Redesigning a minibinder for YqeC

The surface this binder covers is made mostly of loops, with a few stretches of helix at the edges. It offers aromatic rings and prolines to pack against, along with polar side chains and backbone groups that can form hydrogen bonds. It belongs to YqeC, a putative selenium-dependent hydroxylase accessory protein from Anaerospora.

The target sequence, which may be one domain of the protein: MIFLHLWEAIPMKQPGILACTGAGGKTSLVQSLARQGQACHFPVILSTTTKMYYHQVERYTPVIAASYEDGAKQIGRRLQSGEIGAWFVSRAGEKCTGLPPGWLDKLAGDNPSCTLLVEADGARGRLVKAPAEYEPIVPAGTDITVGILNLQALEQPLNEAVAHRPEQVSLLLNKPLGTRLEPVDLVALAVHRQGIFQNSQGRKVLLLAGAEAVNCNLIKAVLQELHRWPSDICRCIIASGYDENMQPVEVYDV

The starting binder, 64 residues long: SARELRRLARELAAFFLKKGPKYRVLADSLRRFLESGLSEEEIRVVGRAFFRRYYAQYKAAKKE

Predicted structure:
């Protein structure tokens, strides 16, 4: 069994911060990387700069600590035991509040052997999104930003069921609400200055999730459009699977 | 080879353990890898990944 499919697909050359942005697979990506990393005994820290639901992270028995000193000590103990070091500042019911981005930068410096998996964007469970001006919240020391869009959005109407911030998506794409999303639209969300890589840091990797549910000709059309647009995206990953079981299907250098 | 990657991992774990607390987590991770009972194919994949990701830290720690 090969344990490191996503780790090998994402061109991260050394321990550091991996942030994920966009919609339609961010939690699955961090869960799948955490599972693969733990199975391979890599030291892994997991958190968010926004909010996550407790059920998404309860398997990691997260540290809840409102001070850096206390939280970092508890994370140190988790890492020494070979556990995923999941940390959130507070929990209110189902919602866990993540760490300030500066704490993630400090934590990475204090733990140079660890890979920090950071969900840096909220998407309300939608397939695609456009960010508000303050979004995503990516730590300044991030080495790789993985921007995610879900292929299942293709041929769906642009509305609140499909998109987070659908009116901002409509403006970005210059398309009316209710119209069908096309391959060119996903590429626009990936390459536009105000798209899913807004405020990104480090190298940019595009991940297109949901491949198992989409016609391969539509996937090919997205890739053709991506090659037509100038961008600094260095790699595109086509991925399938959900929760802890996301896997790369194809990997393209761009 | 899997045999050579295990030997390298042992050397790295001993080295990092001696360098002090900054490297303790990495030394423990390498020890767990060695104790894990992985197949030869898994040792090749994981061992190469450890070397690739941590070689820079090894070089820096040698200079200290």
């Amino acid at each position: 069994m090969i344990f490191l499919h996503l780790w090998e697909a994402i061109p991260m050359k050394q321990p550091g911060i991996l942030a994920c942005t966009g919609a339609g697979g961010k939690t699955s990506l961090v869960q799948s990387l955490a599972r693969q990393g733990q199975a391979c005994h890599f030291p892994v820290i997991l958190s968010t700069t926004t909010k996550m639901y407790y059920h998404q992270v309860e398997r990691y028995t997260p540290v809840i600590a409102a001070s850096y000193e206390d939280g970092a000590k508890q994370i140190g103990r988790r890492l020494q035991s070979g556990e995923i070091g999941a940390w959130f500042v507070s929990r209110a019911g189902e919602k866990c509040t993540g760490l300030p981005p500066g704490w993630l930068d400090k934590l990475a410096g204090d733990n140079p052997s660890c890979t920090l998996l950071v969900e840096a964007d909220g998407a309300r469970g939608r397939l695609v999104k456009a960010p508000a001006e303050y979004e995503p919240i990516v730590p300044a020391g991030t080495d790789i930003t993985v921007g995610i869009l879900n292929l299942q959005a293709l041929e769906q109407p642009l509305n609140e069921a499909v998109a987070h911030r659908p009116e901002q998506v409509s403006l970005l794409l210059n398309k009316p609400l209710g119209t069908r999303l096309e391959p060119v639209d996903l590429v626009a969300l990936a390459v536009h200055r105000q798209g899913i890589f807004q405020n990104s840091q480090g190298r940019k990797v595009l991940l297109l999730a949901g491949a198992e549910a989409v016609n391969c000709n539509l996937i090919k059309a997205v890739l053709q459009e991506l090659h037509r647009w100038p961008s600094d995206i260095c790699r595109c990953i086509i991925a399938s699977g959900y929760d802890e079981n996301m896997q790369p299907v194809e990997v393209y250098d761009v | 080879s899997a045999r050579e990657l295990r030997r390298l991992a042992r050397e790295l774990a001993a080295f990092f353990l001696k360098k002090g607390p900054k490297y303790r987590v990495l030394a423990d991770s390498l020890r767990r890898f060695l104790e894990s009972g992985l197949s030869e194919e898994e040792i090749r994949v994981v061992g190469r990944a450890f070397f690739r990701r941590y070689y820079a830290q090894y070089k820096a720690a040698k200079k200290e």

Every structure and outcome here is a computational prediction, with no assay behind it. The binder's second helix lies along target H41 and P43, and its third runs past target F42 toward P15, P112 and S113. Each variant makes its replacements in the parent, the best binder so far, and is compared with it.

Does F33N + Q57Y retain, exceed or fall short of the parent's binding? It is predicted to fall far short. In the parent, F33 on the second helix grazes target H41, and Q57 on the third hydrogen bonds to target S113 and the backbone of P112. The variant has no reliable placement on the target, and the loss cannot be assigned to either replacement.

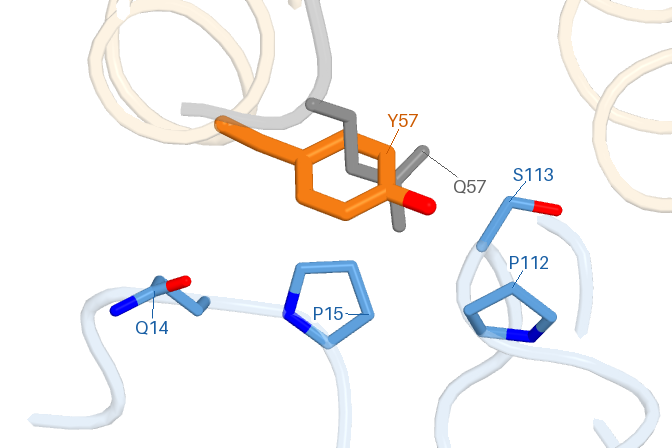
Q57Y near target Q14, P15, P112 and S113, with the old side chain gray, the new one orange and target residues blue. Here and below, any dashes link polar atoms that lie close in one sampled model; some don't hold up in repeat predictions, and the text doesn't count them.

Is E42K + R52Q a better binder than the parent? No, it is predicted to be poorer. On the third helix, position 42 reverses its charge and trades packing on target M1 for F3. Position 52 loses its positive charge and its faint contact with target E8, but still brushes K13. Charge may matter, though these small contact changes do not settle the cause.

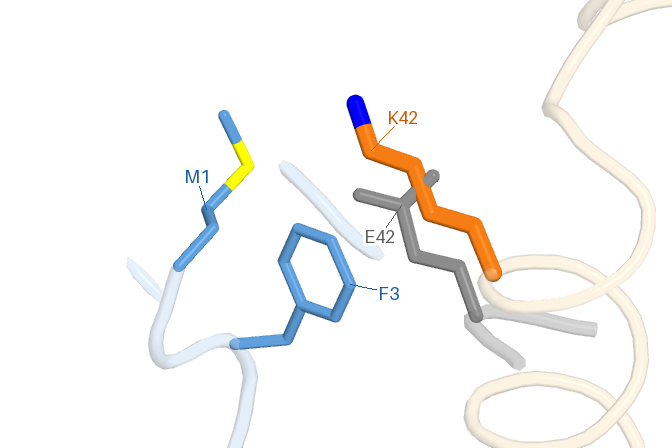
E42K with target M1 and F3.

Would Q57L raise or lower binding? Raise it, the prediction says. Leucine gives up glutamine's hydrogen bonds and packs against target P112 and S113 instead, while binder R53 gains contact with target Q14. A nonpolar side chain plausibly suits the proline ring, and the lost bonds may have been worth little if water could replace them. This variant becomes the parent.

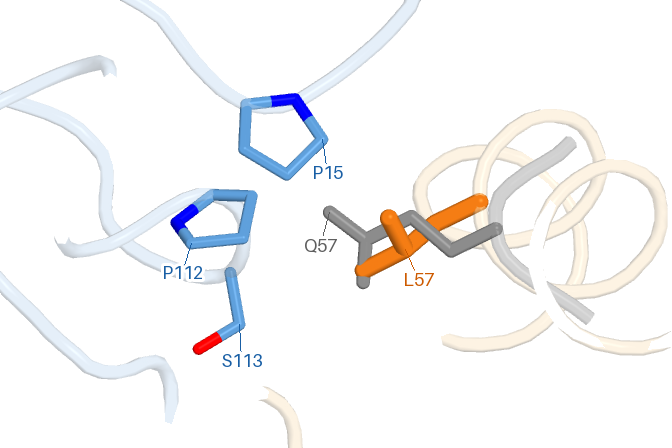
Q57L with target P15, P112 and S113.

How does V45F + V46A rank against the parent? Far below it in predicted binding. On the third helix, V45 only skims target L4 and E8, whereas F45 packs on H5 and C40. A46 keeps valine's contact with target C40 and adds F42. The binder shifts, gaining a salt bridge from its R48 to target E8, but its R53 and Y54 lose hydrogen bonds to target T115 and S113. The new contacts apparently do not make up for the displacement.

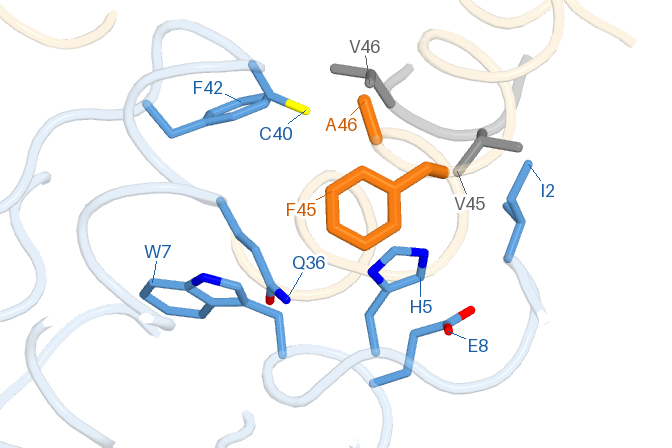
V45F + V46A with target residues including H5, E8, C40 and F42.

Is E42K + Y54D likely to make the binder stickier? No, it is expected to be much less sticky, and no dependable binding position emerges. Besides the charge reversal beside target M1, it removes a third-helix tyrosine that packs on target P15, F42 and S113 and hydrogen bonds to the S113 backbone. Aspartate seems a poor match for that largely nonpolar patch, though either replacement could contribute.

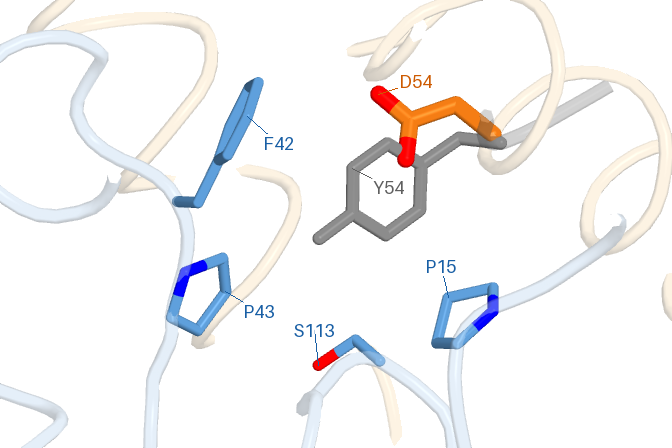
Y54D with target P15, F42, P43 and S113.

Does S29T match, beat or trail the parent? It trails by a wide margin in the prediction. S29, on the second helix, hydrogen bonds to the backbone of target H41. Threonine packs on H41 and P43 without making that bond, so its extra methyl group may be awkward in this close approach.

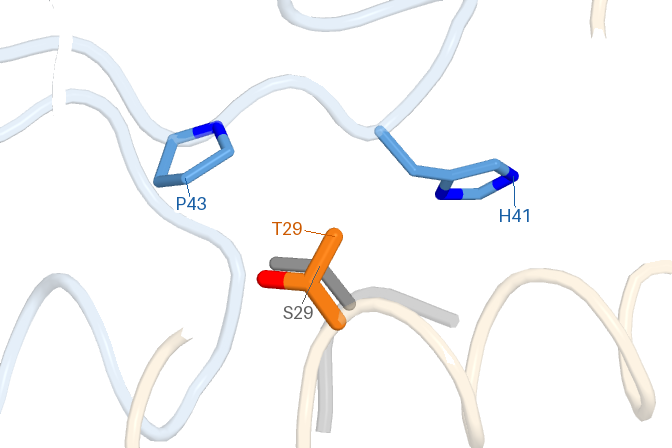
S29T with target H41 and P43.

Does R53P make a better binder? No, a far poorer one is predicted. From the third helix, R53 packs on target W7, Q14 and F42 and hydrogen bonds to T115 and the M12 backbone. Proline keeps only the Q14 contact, and binder Y54 loses its hydrogen bond too. Proline also cannot donate a helical backbone hydrogen bond, so it may distort the helix.

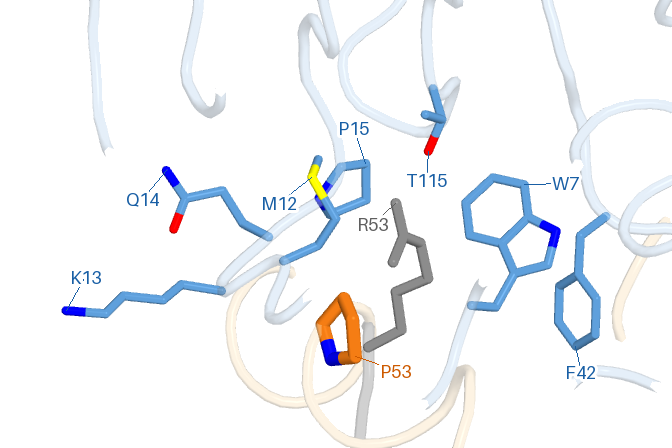
R53P with target residues including W7, M12, Q14, F42 and T115.

Should S29G + V45F raise or lower binding? It is expected to lower it sharply. The pair removes the serine that bonds to target H41 and puts a large ring where valine skimmed target L4 and E8. The complex is too uncertain to show what either new residue does.

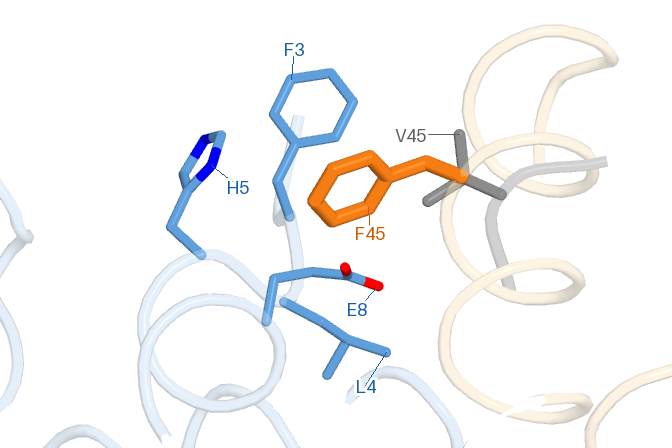
V45F with target F3, L4, H5 and E8.

Where does S29G alone rank? Far below the parent in predicted binding. Glycine loses the hydrogen bond to target H41 and only brushes that residue. Since threonine lost the same bond, it seems to matter in this parent.

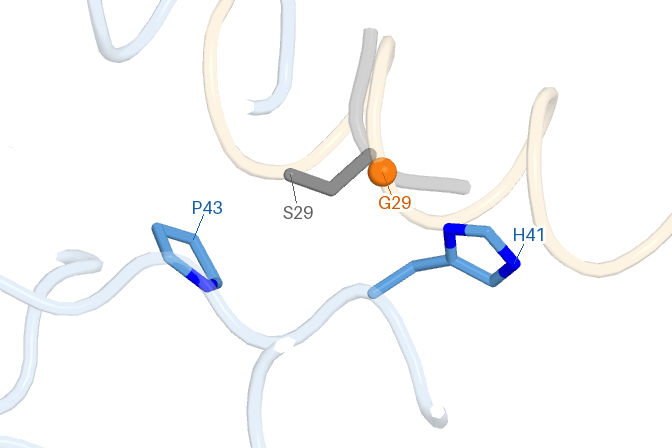
S29G with target H41 and P43.

Is Y54I likely to be stickier? No, it is predicted to be far less sticky, with no trustworthy placement on the target. Isoleucine is hydrophobic, but it probably lacks the reach and flat face that let tyrosine span target P15, F42 and S113.

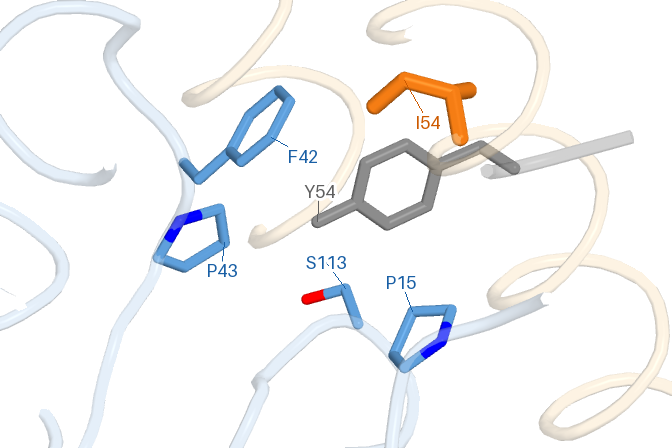
Y54I laid onto the parent's pose, with target P15, F42, P43 and S113.

Does S29G + R53Q retain, exceed or fall short of the parent's binding? It is predicted to exceed it. G29 sits lightly against target C40, H41 and F42, while Q53 gives up arginine's hydrogen bonds and packs along target M12, K13 and Q14. Binder Y23, L26 and L30 gain packing on target P112, P43 and F42 respectively. Some contacts go, including the hydrogen bond from binder Y54 to target S113.

Glycine alone fared badly, so glutamine makes the difference in that background, though R53Q is never tested with serine at 29. Perhaps the two smaller residues together let the helices settle closer to the target. Both are carried forward in the new parent.

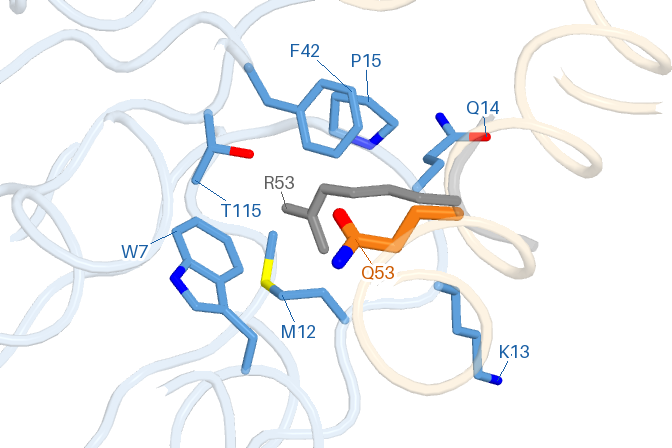
R53Q with target residues including M12, K13, Q14 and T115.

Is V25A + V45F a better binder than this parent? No, it is modelled as poorer. On the second helix, alanine keeps valine's contacts with target P43 and L79 but loses Q80. F45 packs on target F3, H5, E8 and C40, yet binder L30, F33 and V46 all lose contact with target F42. That looks like trading central packing for packing at the edge.

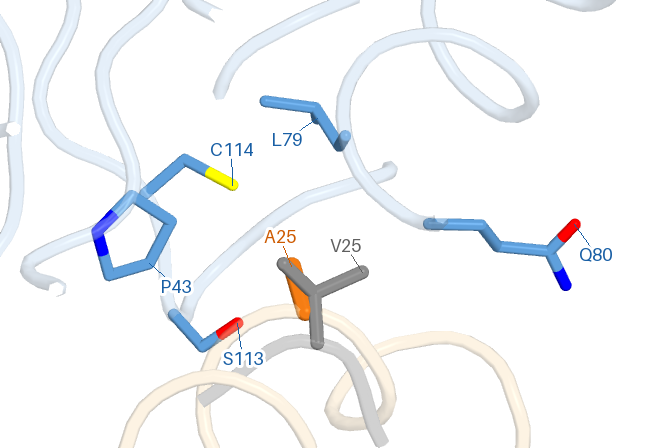
V25A with target residues including P43, L79 and Q80.

Would Y54V raise or lower binding? Lower it, according to the prediction. Valine still reaches target F42 but not P15, and binder F33 and V46 lose their packing on F42. Tyrosine has no hydrogen bond to S113 in this parent, which suggests that its ring is valuable in itself.

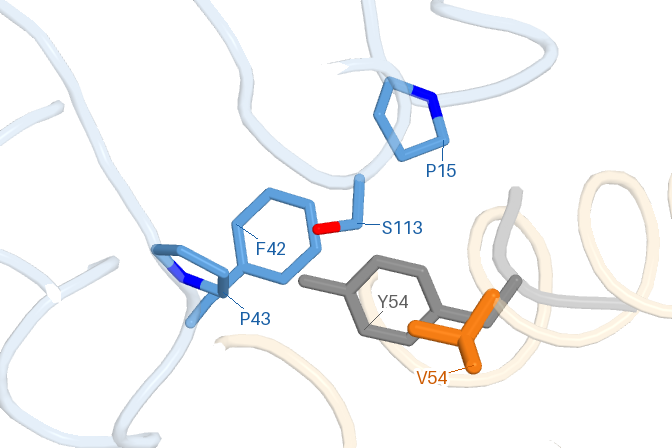
Y54V with target P15, F42, P43 and S113.

How does V25A rank on its own? About level with the parent in predicted binding. Alanine keeps target P43 and lets go of L79 and Q80, so those outer contacts appear dispensable. The parent keeps its valine.

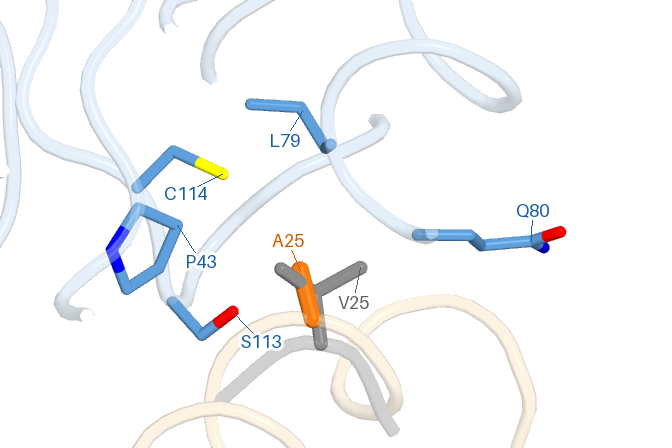
V25A with target residues including P43, L79 and Q80.

Is V45F alone likely to make the binder stickier? No, it is expected to be much less sticky. Where valine just brushes target E8, phenylalanine packs on H5 and E8, and binder F33 loses contact with target F42. Every variant carrying this ring fares worse, perhaps because its bulk pushes the binder out of place. The contacts do not explain why the loss is milder alongside V25A.

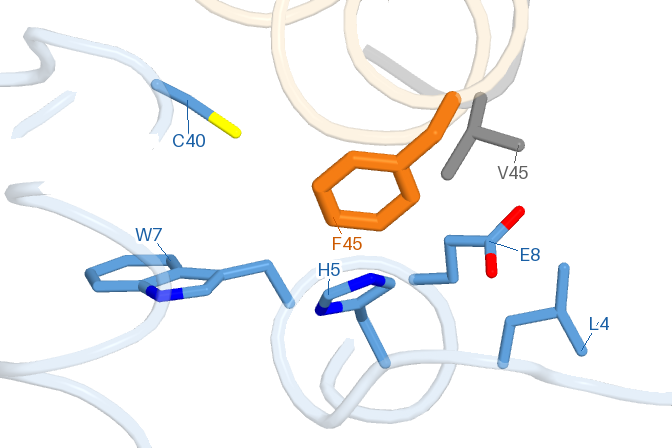
V45F with target L4, H5, W7, E8 and C40.

The best design overall carries S29G + R53Q + Q57L. It is predicted to bind far better than the starting binder, and its interface is modelled with confidence.

Its sequence: SARELRRLARELAAFFLKKGPKYRVLADGLRRFLESGLSEEEIRVVGRAFFRQYYALYKAAKKE

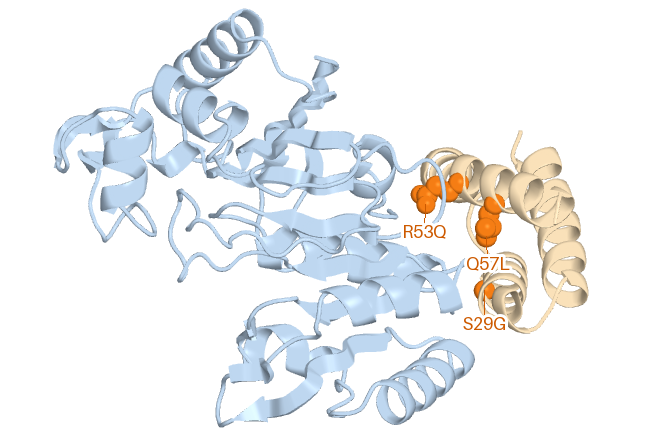
The final complex, with the target pale blue, the binder pale orange and the side chains that differ from the start as orange spheres.

The predictions favor hydrophobic packing around target F42, supplied by binder L30, F33, V46, F50 and Y54, with V25 and L26 on neighboring target P43. They favor tyrosine at binder position 54, bridging target P15 and F42, and leucine at 57 against target P15, P112 and S113. Glutamine at 53 suits target M12 to Q14 when paired with glycine at 29. At the edge, binder R48 forms a salt bridge with target E8, though its contribution is untested, and position 25 tolerates valine or alanine.

The same predictions argue against phenylalanine at binder position 45, proline at 53, smaller branched side chains at 54, and replacing S29 while R53 remains. Both variants with E42K also lose ground, although it is never isolated. Above all, they favor preserving the packing around target F42 over adding contacts at the rim.